The binder covers a surface of strands, loops and a short stretch of helix, where aromatic and aliphatic side chains lie among a few charged ones. This surface belongs to a bacterial type IV restriction endonuclease Mrr domain-containing protein, possibly a single domain of it. All structures and changes in binding here come from computation, not experiment.

Target sequence: MIIHKELTGATPEEFELAVKGILDAAAKTLVNYESAHLERLEGSDGDYVLDVVARFEALGAEFVVLVECKHQGRKVERHEVQVLHAKLQSLGAQKGMLFSTAGFQSGAIEYADAHGIALVRLADGESAWMTRSDGPAPPPPSWARLPPYIGWWYHGPRMSLMSSDFAEFTRQALGLDRPGA

Starting minibinder sequence: MNEVVKKIIEVIEEYIKKDPGPYSAYGSFLRYLKHLIEKAVEEGKEKEVENFDVEKQIKEWRR

Predicted starting complex, target first:
Amino acid sequence: MIIHKELTGATPEEFELAVKGILDAAAKTLVNYESAHLERLEGSDGDYVLDVVARFEALGAEFVVLVECKHQGRKVERHEVQVLHAKLQSLGAQKGMLFSTAGFQSGAIEYADAHGIALVRLADGESAWMTRSDGPAPPPPSWARLPPYIGWWYHGPRMSLMSSDFAEFTRQALGLDRPGA
Amino acid sequence: MNEVVKKIIEVIEEYIKKDPGPYSAYGSFLRYLKHLIEKAVEEGKEKEVENFDVEKQIKEWRR
């Protein structure tokens, strides 16, 4: 029996925890990894609550990653990415990630790319594992155990898959292992 | 893992080799498919995997 869970049926909390799970899948390759859901951070210009905050150590430094989740029916627009960018500056955080259910407008992708913010579209794992588009897909093989959600990370003209059981590209989305860094 | 499953994995690896581009959506799918098969073997599902038509699955990929 294949059970498909539509993302529009998930609560915002379920979506945010799924995002946290995708990030946590990279934890075993990261030093001193921690993450928190709905963490309050004090900035120079006020307090902010982030849907997920991840922390780890790389290259002798602490990385703070701010993660926002947009559980909505419309594509994320440029101004929504701009808000996350401003939070990075106010909080002195090193990396931003924005997860959405509906994907991203081209202006949002352009802005995020210019500022090193990772954009990820989450979709139902069983319907999205074979395709980057939202259309119906054939059911997965009966022997495949898919996570409830799969992420498609936008980077340049490409998209890469990540999930709670497949973290190969999650490190790159966090800003690690990139050439020239 | 048994020889039939090894051959299925080798088919996926040949497709990965023929698409040497960096981390594309298609390349991500191929690597994830291999990962799913390896996970199924670890879960004791080799017999179910033996009947999997891997080339049909790859050819159904949407670009």

Binder residues run from 1 to 63, and every residue numbered above 100 belongs to the target. The binder's second helix crosses the site from W152 and L161 to W143 and R145. The loop before it reaches H155 and Q172, helix 3 meets W143, and the C-terminal region rests on W129 and M130. Each mutant is made from the best design so far, the incumbent, and its edits are kept only if it takes that place.

The first mutant changes L to M at position 36, K to Q at position 39 and E to Q at position 60. In helix 2, L36 rests on W129 and L146, while K39 pairs with D165 and hydrogen-bonds to the R145 backbone. E60 only grazes the target. Predicted affinity falls. M36 keeps the leucine's partners, but neutral Q39 loses both polar links, which is the likeliest cost.

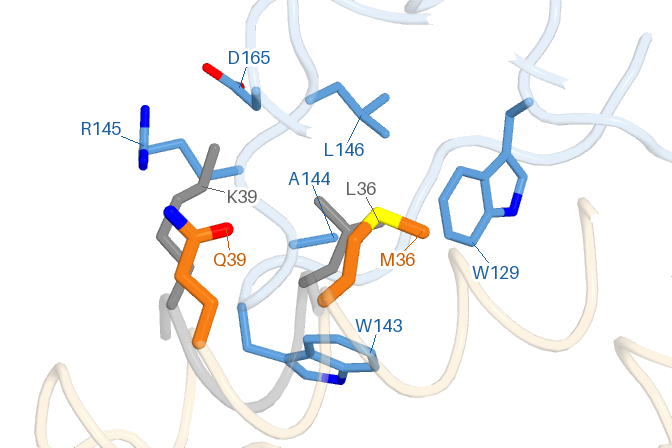
L to M at position 36 and K to Q at position 39 near W129, R145, L146 and D165, with old side chains gray, new ones orange and target residues blue. Only one of the repeated predictions is pictured each time, with dashes for its possible hydrogen bonds; some don't hold up in repeat predictions, and the text doesn't count them.

In helix 3, the edits are K to S at position 45 and E to Q at position 48, both at residues lying against W143. Predicted binding is reduced. Q48 holds its contact, but the short S45 hardly reaches the ring, probably leaving it less well covered.

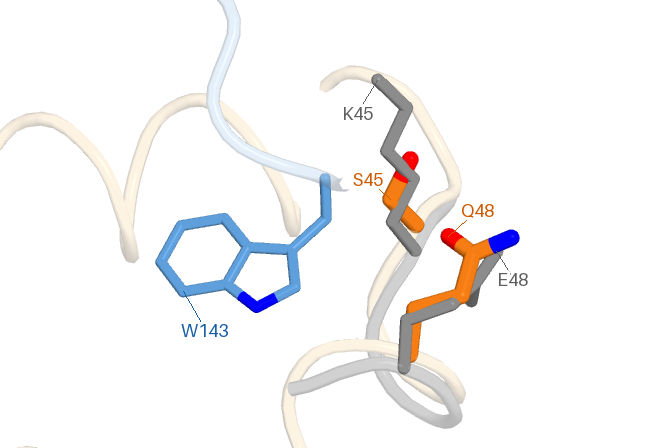
K to S at position 45 and E to Q at position 48 beside W143.

Next come R to I at position 31 and V to W at position 49. R31 skims F166, E168 and F169, and V49 touches W143. Predicted binding is essentially unchanged. W49 spreads across P141, W143 and A144, but the binder shifts and A25 loses its backbone hydrogen bond to M159, so gains and losses may cancel.

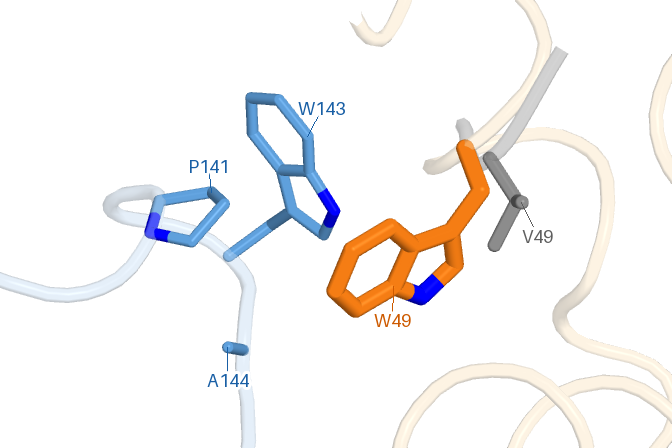
V to W at position 49 near P141, W143 and A144, with the old binder laid onto the new pose.

Another mutant pairs P to Y at position 22, in the loop before helix 2, with E to S at position 50, in helix 3. Neither old residue has a lasting target contact. Predicted affinity rises, and this becomes the incumbent. Y22 lies against F169, Q172 and P179 and hydrogen-bonds to E168 and Q172. Since S50 stays off the target, the tyrosine is the likelier contributor, though the edits are not tested separately.

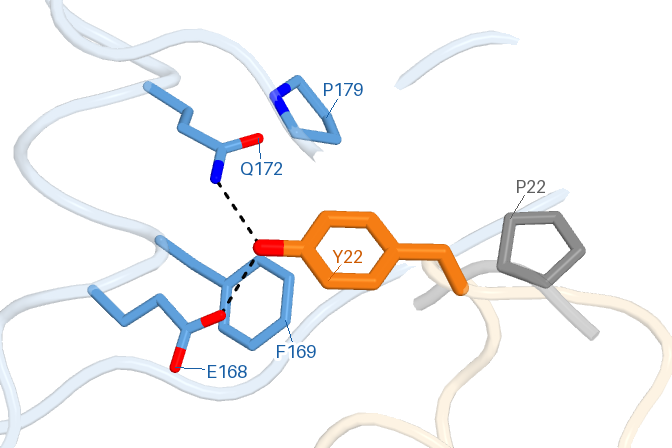
P to Y at position 22 among E168, F169, Q172 and P179.

Y to S at position 15 and G to D at position 21, both at residues without steady contacts, accompany K to R at position 39, where the lysine pairs with D165. The predicted effect is positive, and all three edits carry forward. D21 forms a salt bridge with R158, while S15 remains off the interface. R39 keeps D165 and hydrogen-bonds to the backbones of A144 and R145. Arginine can donate several hydrogen bonds at once, which may outweigh the nearby positive charge of R145.

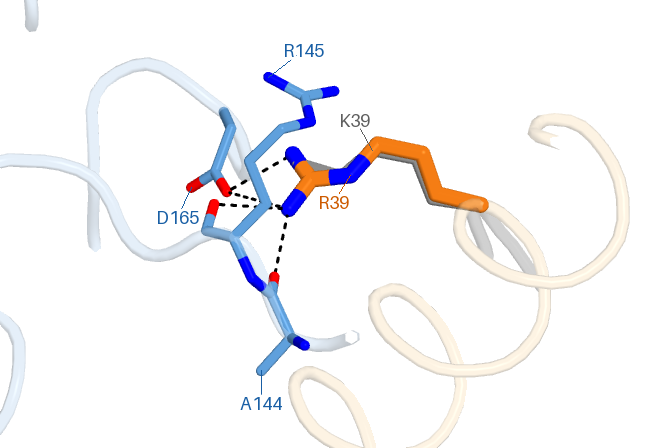
K to R at position 39 beside A144, R145 and D165.

D to G at position 21 and R to F at position 39 replace the partners of R158 and D165. The mutant is inferior by the score. F39 leans on R145 and D165, but both salt bridges vanish, the binder moves, and Y22 loses its hydrogen bonds. Nonpolar contact seems a poor substitute for these polar links.

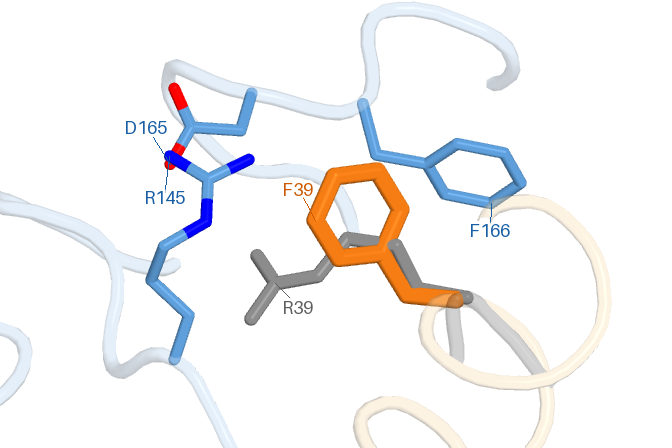
R to F at position 39 near R145, D165 and F166, with the old binder superimposed on the new pose.

R to W at position 39 comes with W to L at position 61. R39 links A144, R145 and D165, while W61, near the C terminus, touches W129 and T131 and bonds to the A128 backbone. Predicted affinity decreases. W39 finds no stable partner and L61 reaches only M130, so either edit could be responsible.

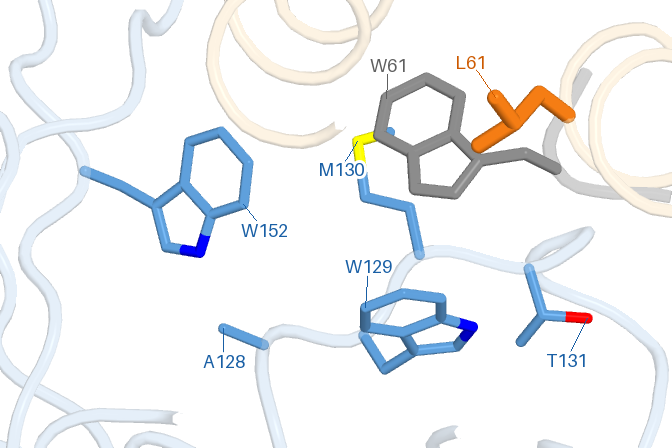
W to L at position 61 near A128, W129, M130 and T131.

The next edits are Y to V at position 32 and E to L at position 48. Y32, midway along helix 2, contacts A128, L146, L161 and F166 and hydrogen-bonds to D165, and E48 lies on W143. Predicted affinity falls sharply. L48 retains W143, but V32 meets W129 and I150 in a shifted pose that breaks loop contacts at D21 and Y22. Valine probably lacks the reach and polar tip needed to seat the helix.

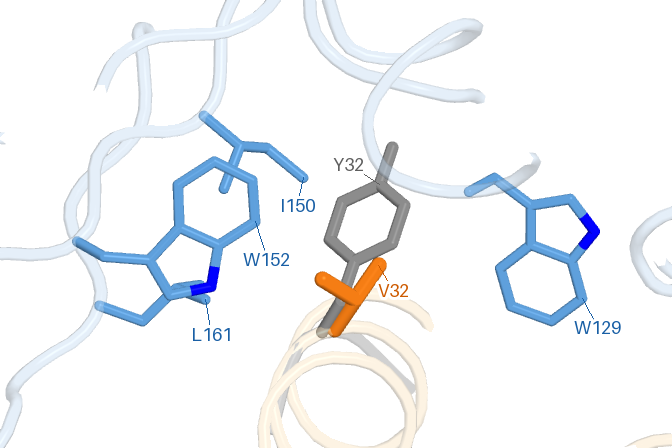
Y to V at position 32 near W129, I150 and L161, with the old binder overlaid on the new pose.

Neighbors in helix 2 change together, S to W at position 28 and F to I at position 29. S28 nestles against S160, L161 and F169 and bonds to the L161 backbone, while F29 touches A128. The predicted effect is strongly negative. I29 still meets A128, but W28 sits against R121, A123, I150 and W152, and the binder is displaced. The serine's niche appears too tight for an indole.

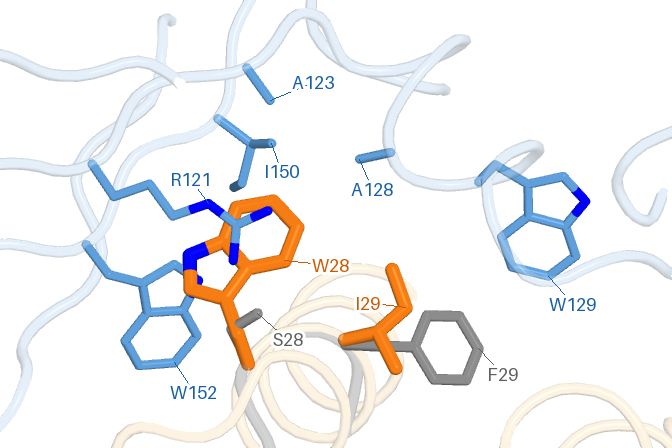
S to W at position 28 and F to I at position 29 near R121, A128, I150 and W152, with the old binder laid onto the new pose.

One mutant combines R to V at position 31, E to Y at position 43 and F to V at position 52. R31 rests on F169, E43 pairs with R145, and F52 covers P141 and W143. It is far inferior by the score. The binder repositions, with V31 against W152, M159 and L161. Y43 touches R145 and bonds to D165 but offers no salt bridge, and V52 loses P141. The damage cannot be assigned to one edit.

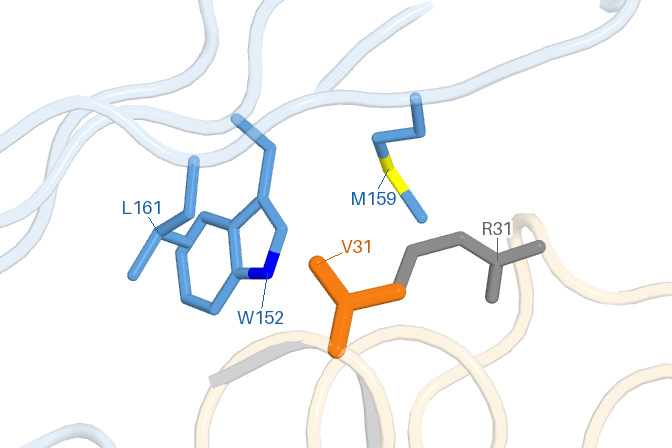
R to V at position 31 near W152, M159 and L161, with the old binder superimposed on the new pose.

In the loop, Y to F at position 22 joins S to W at position 24. Y22 bonds to E168 and Q172 and lies on F169 and P179, whereas S24 only brushes M159. Predicted binding is reduced. F22 has no steady contact, W24 makes only glancing ones, and Y23 loses its backbone bond to S160. The missing hydroxyl, the added bulk or both may unsettle the loop.

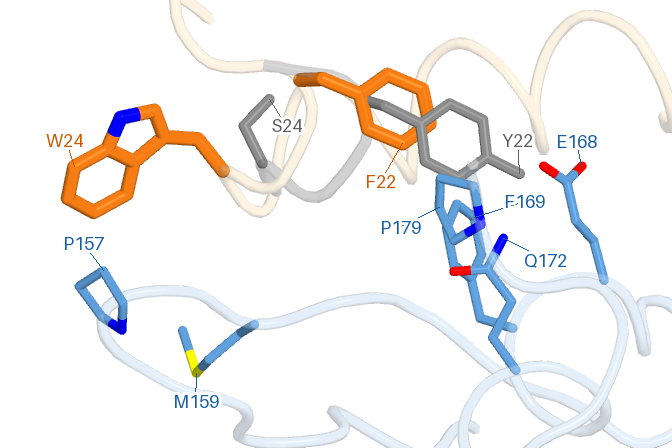
Y to F at position 22 and S to W at position 24 near M159, E168, F169 and Q172.

Y to S at position 23, S to L at position 24 and Y to M at position 32 follow. Y23 sits among W153, H155, R158 and F169, S24 grazes M159, and Y32 spans L146, L161, D165 and F166. Predicted affinity decreases steeply. In the altered pose, L24 gains Y154 and M159, but S23 is disengaged and M32 touches only I150 and L161. Removing two well-seated rings probably costs more than the leucine returns.

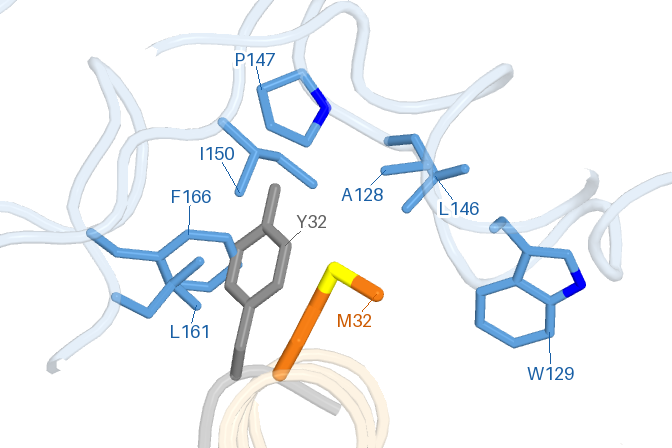
Y to M at position 32 among L146, I150, L161 and F166.

The following mutant carries S to Q at position 28, H to M at position 35 and R to D at position 63. S28 and H35 bond to the backbones of L161 and D165, respectively, H35 also touches F166, and R63 skims R132. Predicted binding is greatly reduced. Q28 keeps the serine's contacts and adds a bond to the M159 backbone, M35 merely rests on D165, and D63 is free. Losing the histidine's interactions and some loop contacts may matter, but the contacts do not fully explain so large a drop.

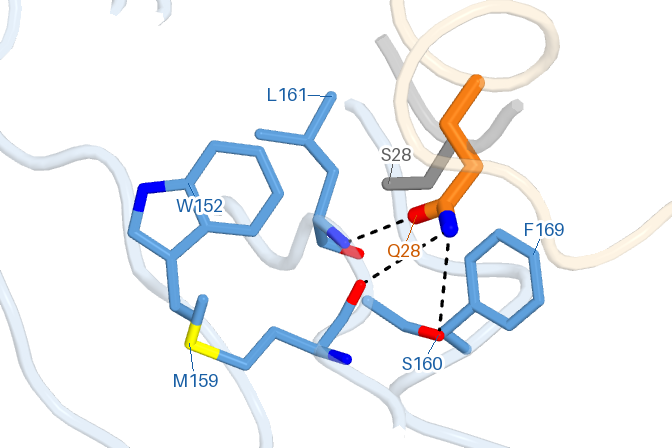
S to Q at position 28 beside M159, S160, L161 and F169.

Four edits arrive together: D to G at position 21, R to K at positions 31 and 39, and Q to S at position 57. D21 pairs with R158, R31 touches F169, R39 links A144, R145 and D165, and Q57 in helix 4 bonds to W129. The predicted effect is negative. K31 gains a salt bridge with E168, but G21 loses R158, K39 keeps only D165, and S57 scarcely reaches W129. These losses plausibly add up.

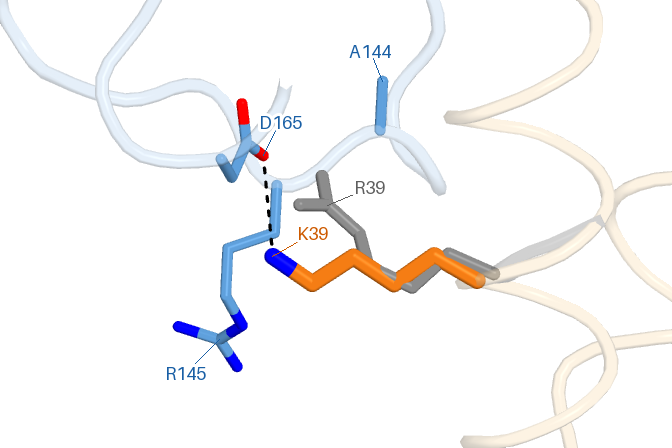
R to K at position 39 beside A144, R145 and D165.

D to A at position 21 is paired with K to L at position 45. D21 bridges to R158, and K45 lies on W143 near the like-charged R145. Predicted affinity stays about level, so the incumbent stands. A21 gives up the bridge, while L45 keeps W143 without the repulsion. Either the effects offset each other or neither matters much.

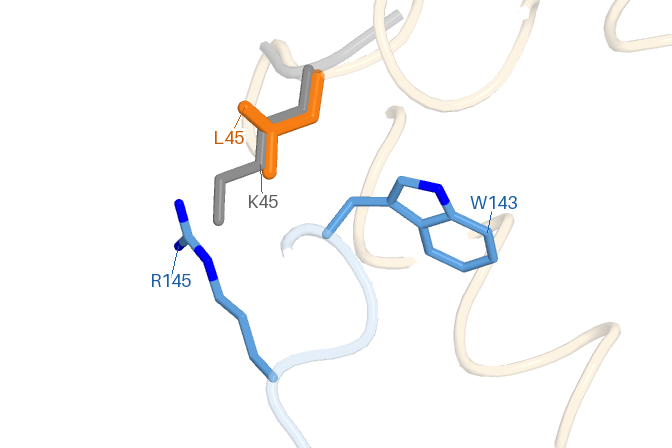
K to L at position 45 beside W143 and R145.

A to P at position 25 comes with F to Q at position 52. A25, early in helix 2, touches W152 and shares a backbone hydrogen bond with M159, and F52 covers P141 and W143. Predicted affinity falls. P25 contacts both W152 and M159 but loses the bond, consistent with proline having no amide hydrogen. Q52 leaves the target, so both edits may contribute.

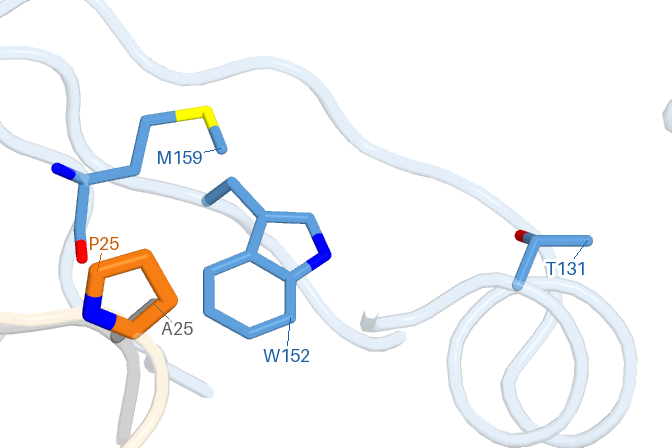
A to P at position 25 near T131, W152 and M159.

Another mutant makes Y to F at position 23, G to N at position 27, I to V at position 37 and Q to V at position 57. Y23 lies among W153, H155, R158 and F169 and bonds to Q172, G27 has no steady partner, I37 touches W143, and Q57 bonds to W129. Predicted binding is improved, giving a new incumbent. F23 keeps the ring's neighbors and adds close contact with Q172 and P179, while V57 covers W129 and M130. V37 retains W143 and N27 stays free. Better nonpolar fit at 23 and 57 is a plausible reason, though no edit is isolated.

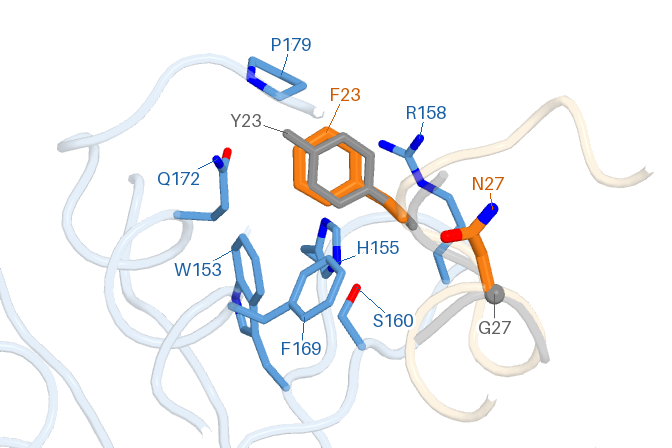
Y to F at position 23 and G to N at position 27, shown with W153, H155, F169, Q172 and P179.

Y to F at position 22 is then combined with Y to S at position 32 and R to A at position 63. Y22 bonds to E168 and touches F169, Q172, P179 and G180. Y32 bonds to D165 amid L146, L161 and F166, and R63 brushes T131 and R132. Predicted affinity decreases markedly. F22 keeps only F169 and P179, S32 keeps only F166, and A63 remains marginal. The loss of both tyrosines' hydrogen bonds and much of their packing is the likely cause.

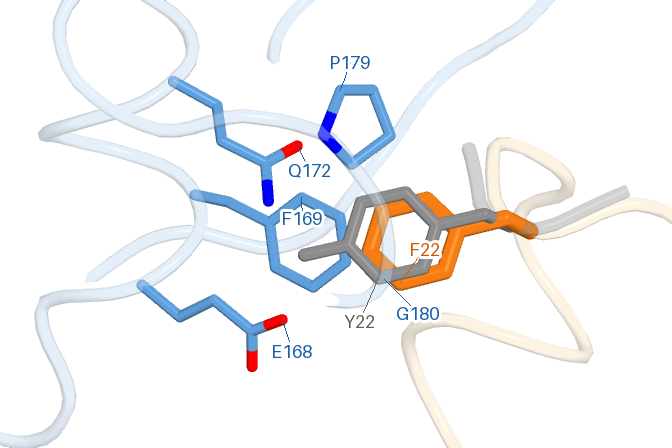
Y to F at position 22 among E168, F169, Q172, P179 and G180.

The best design overall, far superior to the start by the score, is: MNEVVKKIIEVIEESIKKDPDYFSAYNSFLRYLKHLVERAVEEGKEKEVSNFDVEKVIKEWRR

It carries the new residues S15, D21, Y22, F23, N27, V37, R39, S50 and V57, and its interface is predicted with confidence.

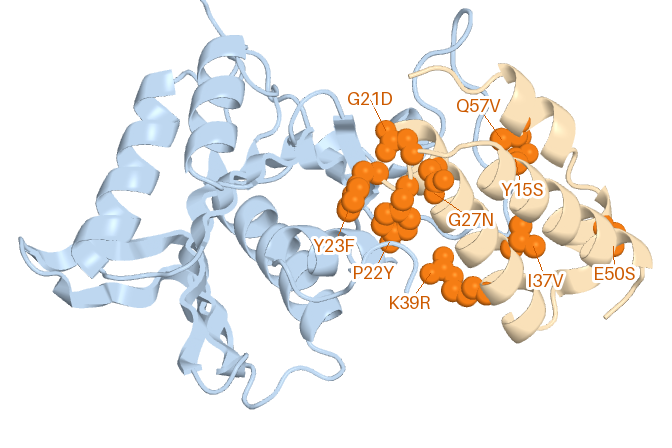
The whole final complex, with the target pale blue, the binder pale orange and side chains that differ from the start as orange spheres.

Against this target, the predictions favor an aromatic loop followed by a closely seated helix, although combined edits make each position's role an inference. In the loop they favor tyrosine at 22, reaching E168 and F169, and an aromatic ring at 23, which needs no hydroxyl. Along helix 2 they favor small residues at 25 and 28 that bond to the target backbone, tyrosine at 32, histidine at 35, arginine at 39 for D165 and the nearby backbone, and an acid at 43 opposite R145. They also favor nonpolar cover for W143, including phenylalanine at 52, and for W129 and M130 from positions 57 and 61. The charges at 21 and 45 appear more negotiable. The changes to avoid are those seen in designs with lower predicted affinity: replacing the ring at 32, enlarging 28, removing the charge at 39 or the hydroxyl at 22, and stripping the aromatic side chain from 23 or 52.